A valine on a β-strand near the start of the acyl-CoA thioester hydrolase YbgC was the centrepiece of this binding site, with the end of a helix lying beside it. The binder was a nanobody, numbered here sequentially along its chain and not by an antibody scheme. All structures and outcomes described here were computed, so statements about binding are predictions with no affinity measurements behind them.

The target sequence was: MSQVVSCDTEIRVRYAETDRMGLLHHANYAIYFEAGRTELLRSRGESYREIEDSGFFLVIVNLECKFRQPARYDDLLTLRTSVARVTHVKIVHEYKLMRDGVLLAEGTTTLACVDRDGRPQALPDTLR

The starting nanobody was: DVQLVESGGGLVQPGGSLRLSCAASGRTFSTYAMGWFRQAPGKEREFVVAIGSGGSKLDAVSLEGRFTISRDNAKNTVYLQINSLRPEDTAVYYCASILRKGLGPRLNEESYDYWGQGTLVTVSS

Modelled complex:
């Protein structure tokens, strides 16, 4: 049985990621989520590049983010990423973005798998 | 070559705490990813926690956050803080390292290049 793990990723908010008010722009939260689930996969000895080279392409079918407190330029954040749910066809990740233990944002992504032609298929075995 | 020496094991009561240390030899400790594994009597060695050179952490969810890894690059040392100890935490605890730059913490044993001798933690009731 595979062991369930969560991955904490440190992220420094860069100037280019902020809006005119110096706040992390909402679009970059999705980019941070992608970085988090990428690191979680790498912790298992896999990479999305290798999965894609094998003909499995993961696409987002749902993205949710709840913003509780802003992040600002030069904040040092911890992004906690874990797998919330896996089925034959979908994988759901959960994200918690924190600054010094304070929850700033939380969210989920739901990914489905398609082949090179965009047709739905089951998740690769390594993700289940 | 790198040598890893664990210390801090011993006998503790349930609900207690322990801090394990792993001293590493070698000049480039700051570039290592470091992990803690454990092996209970009669069981396979299992992943506990790991930390990358950049501070990224990987935790076993089943351990419910009771195990905290930290590193002190100035002392070439990684620590494992174990809280709320339970009898099932009785095991030999091993420190391990991944030397290649750019590799983050990993849960699988095969990714680790060097291993310590282990330190025994016993939790009695």
């Amino acid at each position: 049985m595979s062991q369930v793990v969560s991955c904490d990723t440190e992220i420094r908010v860069r100037y280019a990621e902020t809006d005119r008010m110096g706040l992390l722009h909402h679009a970059n939260y999705a980019i941070y989520f992608e970085a988090g689930r990428t690191e979680l996969l790498r912790s298992r000895g896999e990479s999305y590049r290798e999965i894609e080279d094998s003909g499995f392409f993961l696409v987002i079918v749902n993205l949710e983010c709840k913003f509780r407190q802003p992040a600002r330029y030069d904040d040092l954040l911890t992004l906690r990423t874990s797998v919330a749910r896996v089925t034959h066809v979908k994988i759901v990740h959960e994200y918690k973005l924190m600054r010094d233990g304070v929850l700033l944002a939380e969210g989920t992504t739901t990914l489905a798998c398609v082949d090179r032609d965009g047709r739905p298929q089951a998740l690769p075995d390594t993700l289940r | 070559d790198v040598q890893l020496v664990e210390s801090g094991g011993g006998l503790v009561q349930p609900g207690g705490s322990l801090r394990l240390s792993c001293a590493a030899s070698g000049r480039t400790f700051s570039t290592y990813a470091m992990g803690w594994f454990r092996q209970a009597p009669g069981k396979e060695r299992e992943f506990v926690v790991a930390i990358g050179s950049g501070g990224s952490k990987l935790d076993a969810v089943s351990l419910e956050g009771r195990f905290t890894i930290s590193r002190d690059n100035a002392k070439n040392t990684v620590y494992l803080q174990i809280n709320s100890l339970r009898p099932e935490d009785t095991a030999v605890y091993y420190c391990a390292s991944i030397l290649r730059k750019g590799l983050g913490p990993r849960l699988n044993e095969e990714s680790y290049d060097y291993w310590g001798q282990g330190t025994l933690v016993t939790v009695s009731s």

In the starting model, the nanobody ran alongside the target's strand, with binder residues Val61, Asp59 and Lys57 making backbone-to-backbone hydrogen bonds to Val4, Ser6 and Asp8, respectively. The target's Val5 was surrounded by the binder's Phe47 and Val61 from the framework, Leu58 from CDR2 and Leu107 from CDR3. At the helix, binder residues Arg106 and Leu107 made hydrogen bonds to the backbone of the target's Arg42 and Ser43.

The substitution L107D, in CDR3, was predicted to leave the nanobody far inferior to the starting design as a binder. Leu107 had rested against the target's Val5 and Arg44 while its backbone paired with Ser43. With aspartate there, no reliable placement of the binder emerged, so there were no new contacts to interpret. A carboxylate is costly to take out of water, and it probably made a poor neighbour for the valine. Leucine stayed.

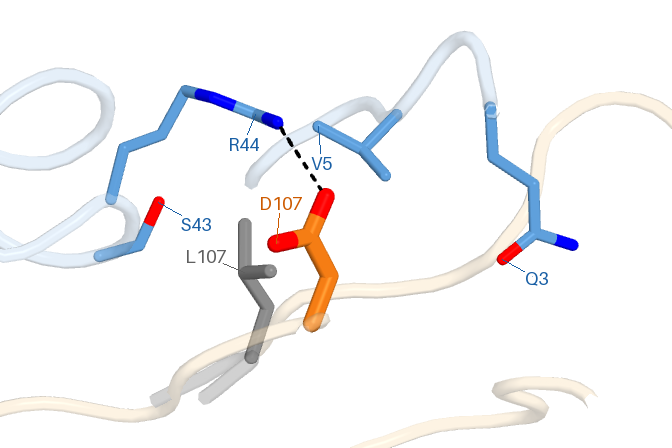
L107D is shown with target residues Gln3, Val5, Ser43 and Arg44, with the old side chain in gray, the new one in orange and the target's residues in blue. The close-ups each come from a single predicted structure, whose polar contacts are dashed; only those that persist from model to model count as bonds in the text.

D59S, in CDR2, was expected to come out ahead of the starting design. Asp59 had bonded through its backbone to the target's Ser6, but its side chain placed a negative charge near the target's Asp8. Serine preserved the backbone bond and removed that charge. The gain most likely came from relieving repulsion, a reminder that an interface can improve without acquiring a contact. This mutant became the best design so far.

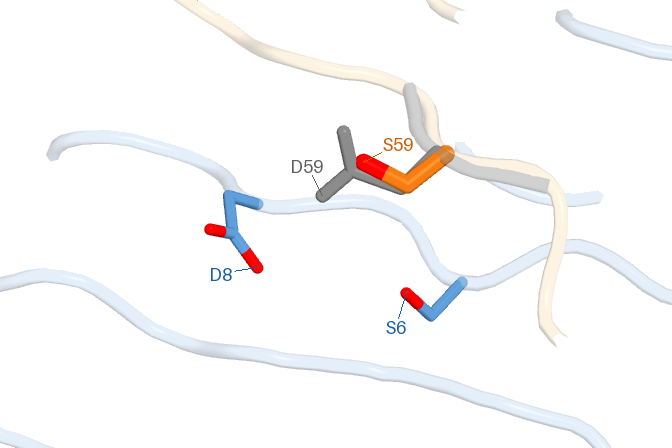
D59S is shown with target residues Ser6 and Asp8.

L107D, now made alongside Ser59, produced looser predicted binding than the best design so far. Asp107 still touched the target's Val5, but it gave up leucine's packing on Arg44 and the backbone bond to Ser43. Hydrogen bonds from the binder's Phe47 to the target's Gln3, and from the binder's Asn108 to the backbone of Arg44, also disappeared. The disturbance therefore reached beyond the substituted residue, suggesting that leucine helped seat its neighbours. The substitution was dropped.

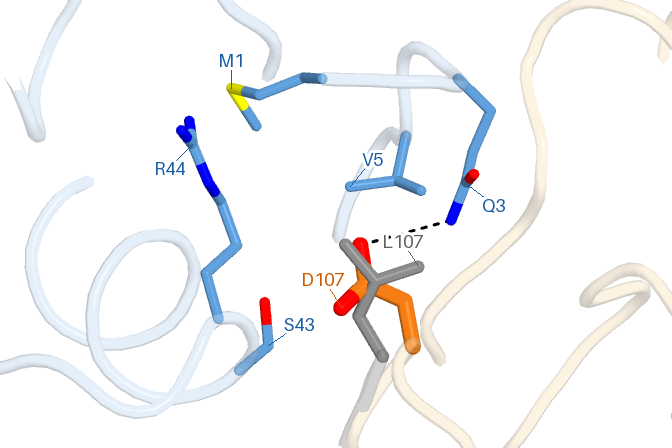
L107D is shown with target residues Met1, Gln3, Val5, Ser43 and Arg44.

For S59G, the computed affinity was lower than that of the best design so far. Glycine made the same backbone bond to the target's Ser6 as serine had, so the contacts did not explain the difference. One possibility is that glycine's flexibility made this segment harder to hold in an extended shape. Serine, which avoided both that flexibility and aspartate's charge, was retained.

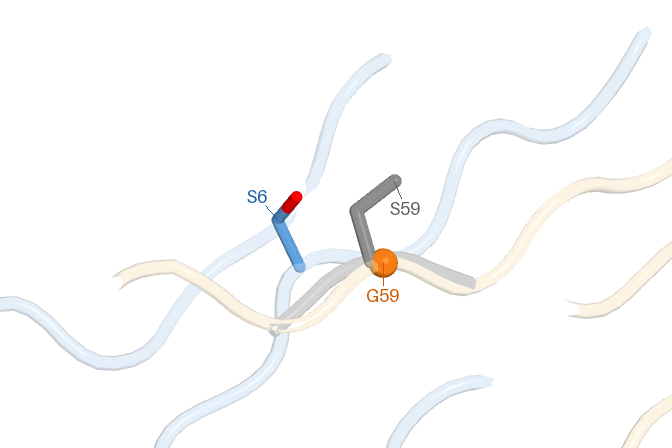
S59G is shown with target residue Ser6.

K57Y, also in CDR2, made for a worse binder in the model than the best design so far. Tyrosine maintained the backbone bond that Lys57 had made with the target's Asp8, and its ring added packing against that residue. However, an aromatic ring offers little to a carboxylate, whereas lysine can attract one at a distance. No salt bridge had been seen, so lost attraction was only a plausible explanation. Lysine stayed.

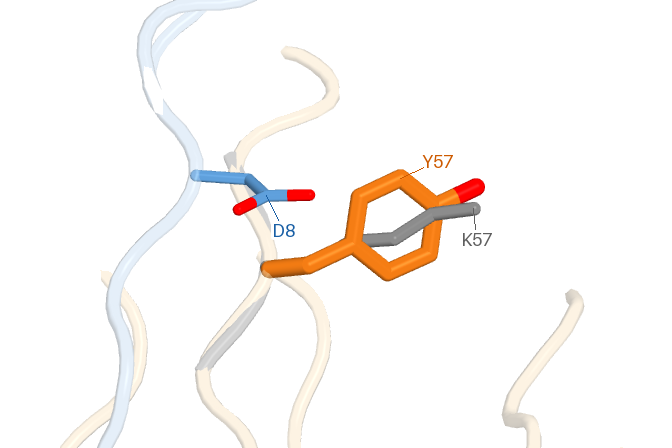
K57Y is shown with target residue Asp8.

G54R was predicted to put the nanobody on par with the best design so far. Gly54, in CDR2, had only grazed the target's Glu10. Arginine might in principle pair with a glutamate, but here it found no lasting partner on the target. A long, charged side chain left in water would be expected to contribute little, and it was not carried forward.

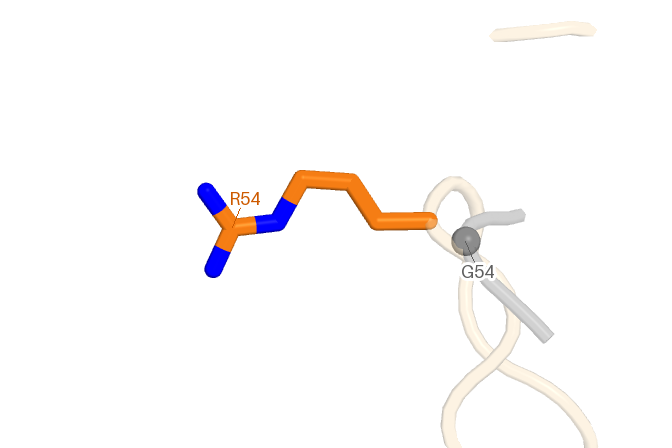
L107D aside, G54R is shown with no target residue close enough to be drawn.

L58Y was expected to fall far behind the best design so far. Leu58, in CDR2, had nestled against the target's Val5, Cys7 and Ser43, bridging strand and helix. The tyrosine mutant yielded no trustworthy model of the complex. Its larger, rigid ring and polar hydroxyl probably could not fit a space that suited a branched aliphatic side chain. Leucine was kept.

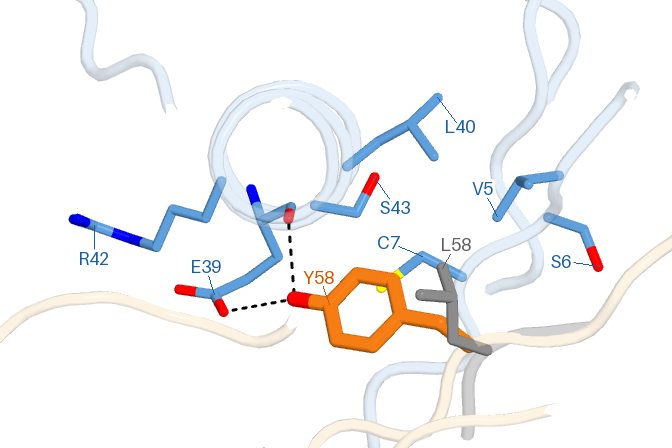
L58Y is shown with target residues Val5, Ser6, Cys7, Glu39, Leu40, Arg42 and Ser43.

K57F gave weaker modelled binding than the best design so far. Like tyrosine, phenylalanine held the backbone bond to the target's Asp8 and laid its ring against that residue. Since both aromatics fared worse, tyrosine's hydroxyl was unlikely to have been the problem. Both results fitted a preference for a flexible, positive side chain beside the aspartate, and Lys57 again remained.

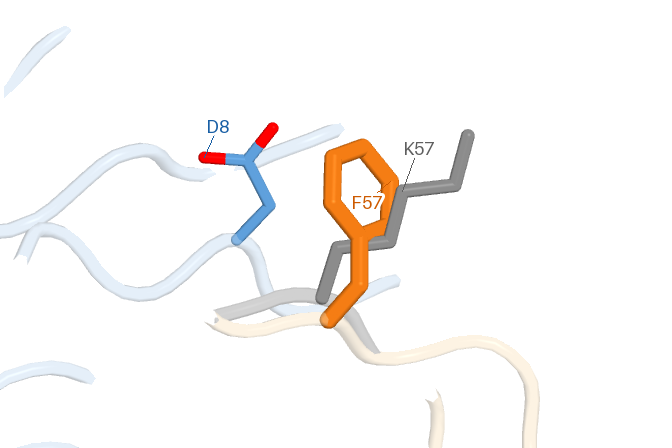
K57F is shown with target residue Asp8.

With N108W, in CDR3, predicted affinity was lower than for the best design so far. Asn108 had hydrogen-bonded to the backbone of the target's Arg44, whereas tryptophan leaned on Thr126, near the target's C-terminus. The rest of the interface rearranged too. The binder's Ser56 gained contact with Ser43, and its Leu58 and Pro105 with Arg44, but Leu58 left Cys7. The backbone bonds from Lys57 to Asp8 and from Leu107 to Ser43 were also lost. The bulky ring seemed to shift the binder, trading well-aligned hydrogen bonds for less useful packing, and it was not kept.

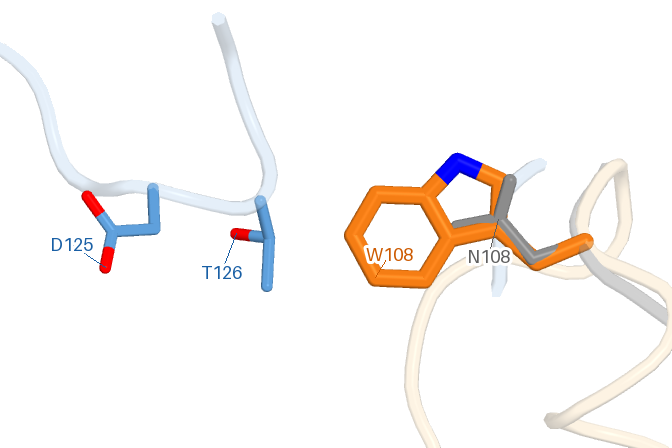
N108W is shown with target residues Asp125 and Thr126, with the old binder laid onto the new pose.

G54N made for a better predicted binder than the best design so far. Asparagine only brushed the target's Glu10, just as glycine had, so the contacts offered no explanation. Nor was simply replacing glycine enough, since arginine had made no clear difference. Something particular to asparagine, perhaps its tolerance of tight turns, may have suited the loop. Asn54 joined Ser59 in the best design so far.

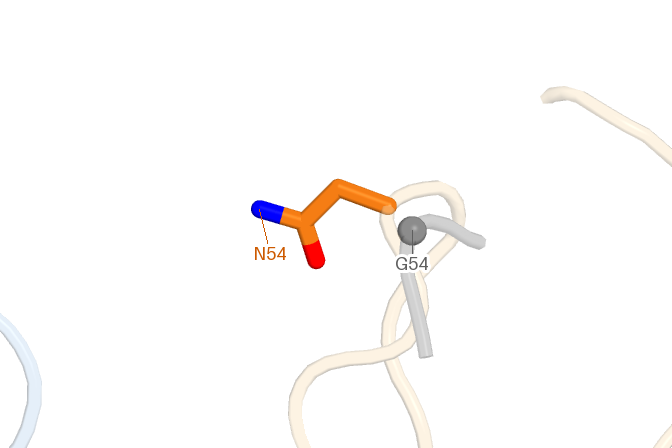
G54N is shown with no target residue close enough to be drawn.

G104N, in CDR3, was predicted to make the nanobody superior to the best design so far. Gly104 had had no persistent contact with the target, but asparagine hydrogen-bonded to Glu39 and packed against Arg42 on the helix. CDR2 engaged as well: the binder's Asn54 and Ser56 both formed hydrogen bonds to Glu39, and Ser56 also packed against it. Amides and hydroxyls are good donors for a carboxylate, and the gain probably reflected this shared polar network. Asn104 was carried forward.

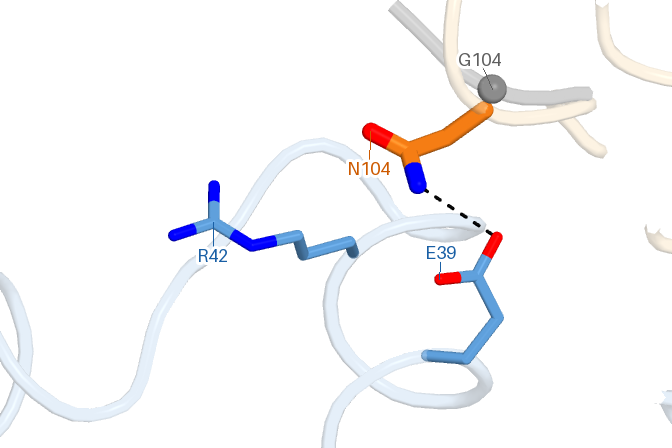
G104N is shown with target residues Glu39 and Arg42.

E109P was expected to come out about level with the best design so far. Neither glutamate nor proline at this CDR3 position kept up any contact with the target. Removing a charge and restricting the backbone apparently mattered little at a position outside the interface. Glu109 was left in place.

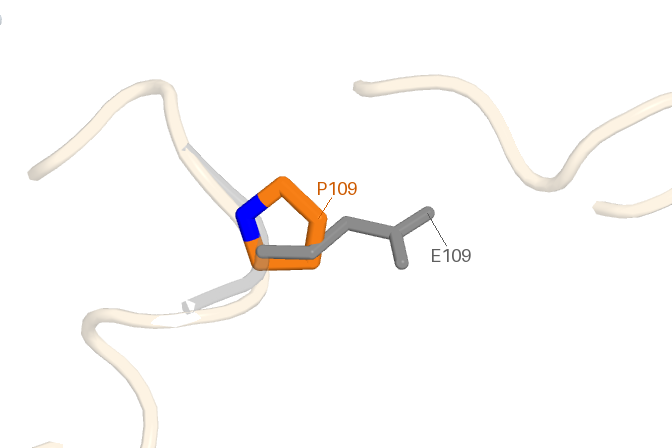
E109P is shown with no target residue close enough to be drawn.

R106Q, in CDR3, produced tighter computed binding than the best design so far. Arg106 had hydrogen-bonded to the backbone of the target's Arg42 and packed on Ser43 and Gly45. Glutamine retained the Arg42 bond and the Ser43 packing, and it replaced the contact at Gly45 with a hydrogen bond to that residue's backbone. A neutral amide suits the exposed backbone at the end of a helix, and shedding a positive charge near the target's Arg42 and Arg44 may also have helped. Gln106 was adopted.

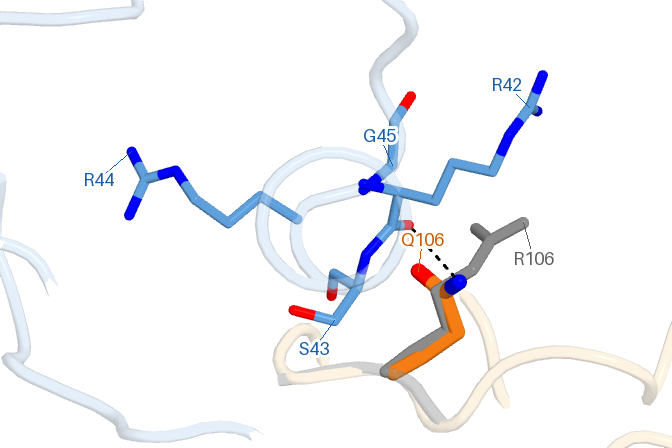
R106Q is shown with target residues Arg42, Ser43, Arg44 and Gly45.

For L107D in this background, predicted affinity was far lower than for the best design so far. Leu107 had packed on the target's Val5 and paired with the backbone of Ser43. Asp107 touched Val5 and Arg44 and even formed a salt bridge with the arginine, but the Ser43 bond was gone. The binder's Phe47 also lost its bond to Gln3, and its Ser56 no longer packed on Glu39. An exposed salt bridge often earns little, and this one apparently could not repay those losses or the cost of a charge beside Val5. Leucine stayed once more.

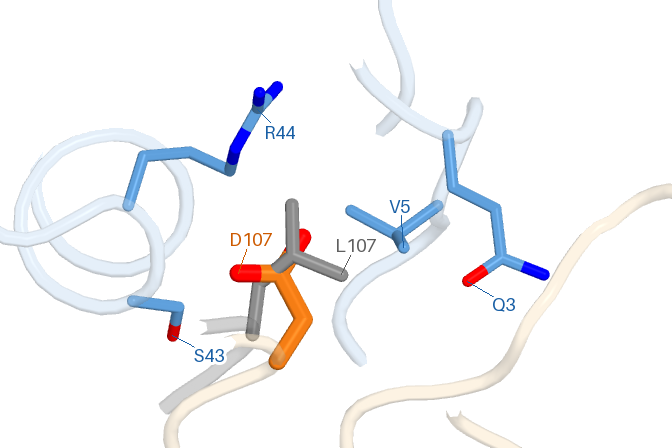
L107D is shown with target residues Gln3, Val5, Ser43 and Arg44.

E110D, in CDR3, left modelled binding essentially unchanged from the best design so far. Neither side chain engaged the target in any sustained way. The substitution only shortened an acidic residue while preserving its charge, so a neutral result was unsurprising. Glu110 was retained.

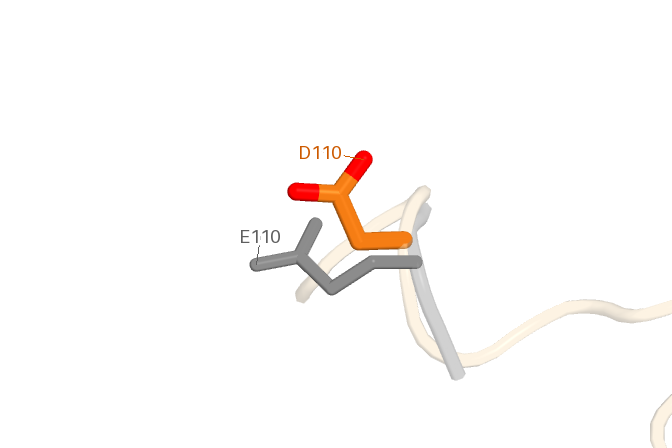
E110D is shown with no target residue close enough to be drawn.

The best design overall carried G54N, D59S, G104N and R106Q. It was predicted to bind far better than the starting nanobody, and its interface was modelled with confidence.

Its sequence was: DVQLVESGGGLVQPGGSLRLSCAASGRTFSTYAMGWFRQAPGKEREFVVAIGSNGSKLSAVSLEGRFTISRDNAKNTVYLQINSLRPEDTAVYYCASILRKGLNPQLNEESYDYWGQGTLVTVSS

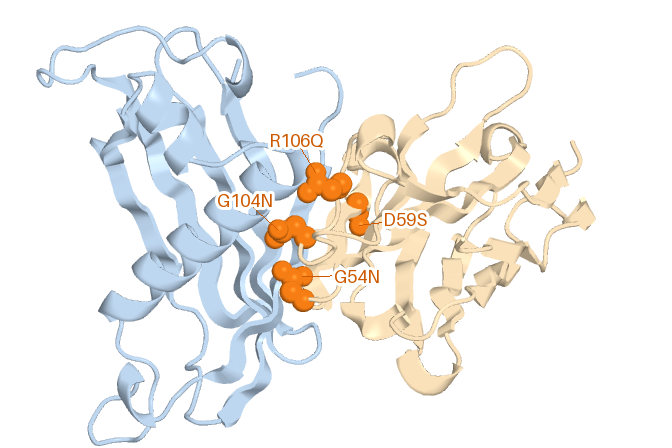
The whole final complex is shown with the target in pale blue, the binder in pale orange and the side chains that differ from the start as orange spheres.

Taken together, the predictions favored a binder that paired its backbone with the target's Val4, Ser6 and Asp8 through positions 61, 59 and 57, and enclosed Val5 with nonpolar side chains. Leu58 and Leu107 were preferred in that core, alongside Phe47 and Val61, which were never varied. Near the target's Asp8, the models favored lysine at binder position 57 and a small, neutral serine at 59. Along the helix they favored neutral polar side chains: Asn54 and Asn104 for the target's Glu39, Gln106 for the backbone of Arg42 and Gly45, and Asn108 for the backbone of Arg44. The substitutions tried at binder positions 109 and 110 made little difference. The predictions argued against aspartate at 107 even with a salt bridge available, against aspartate or glycine at 59, and against aromatic rings at 57, 58 and 108.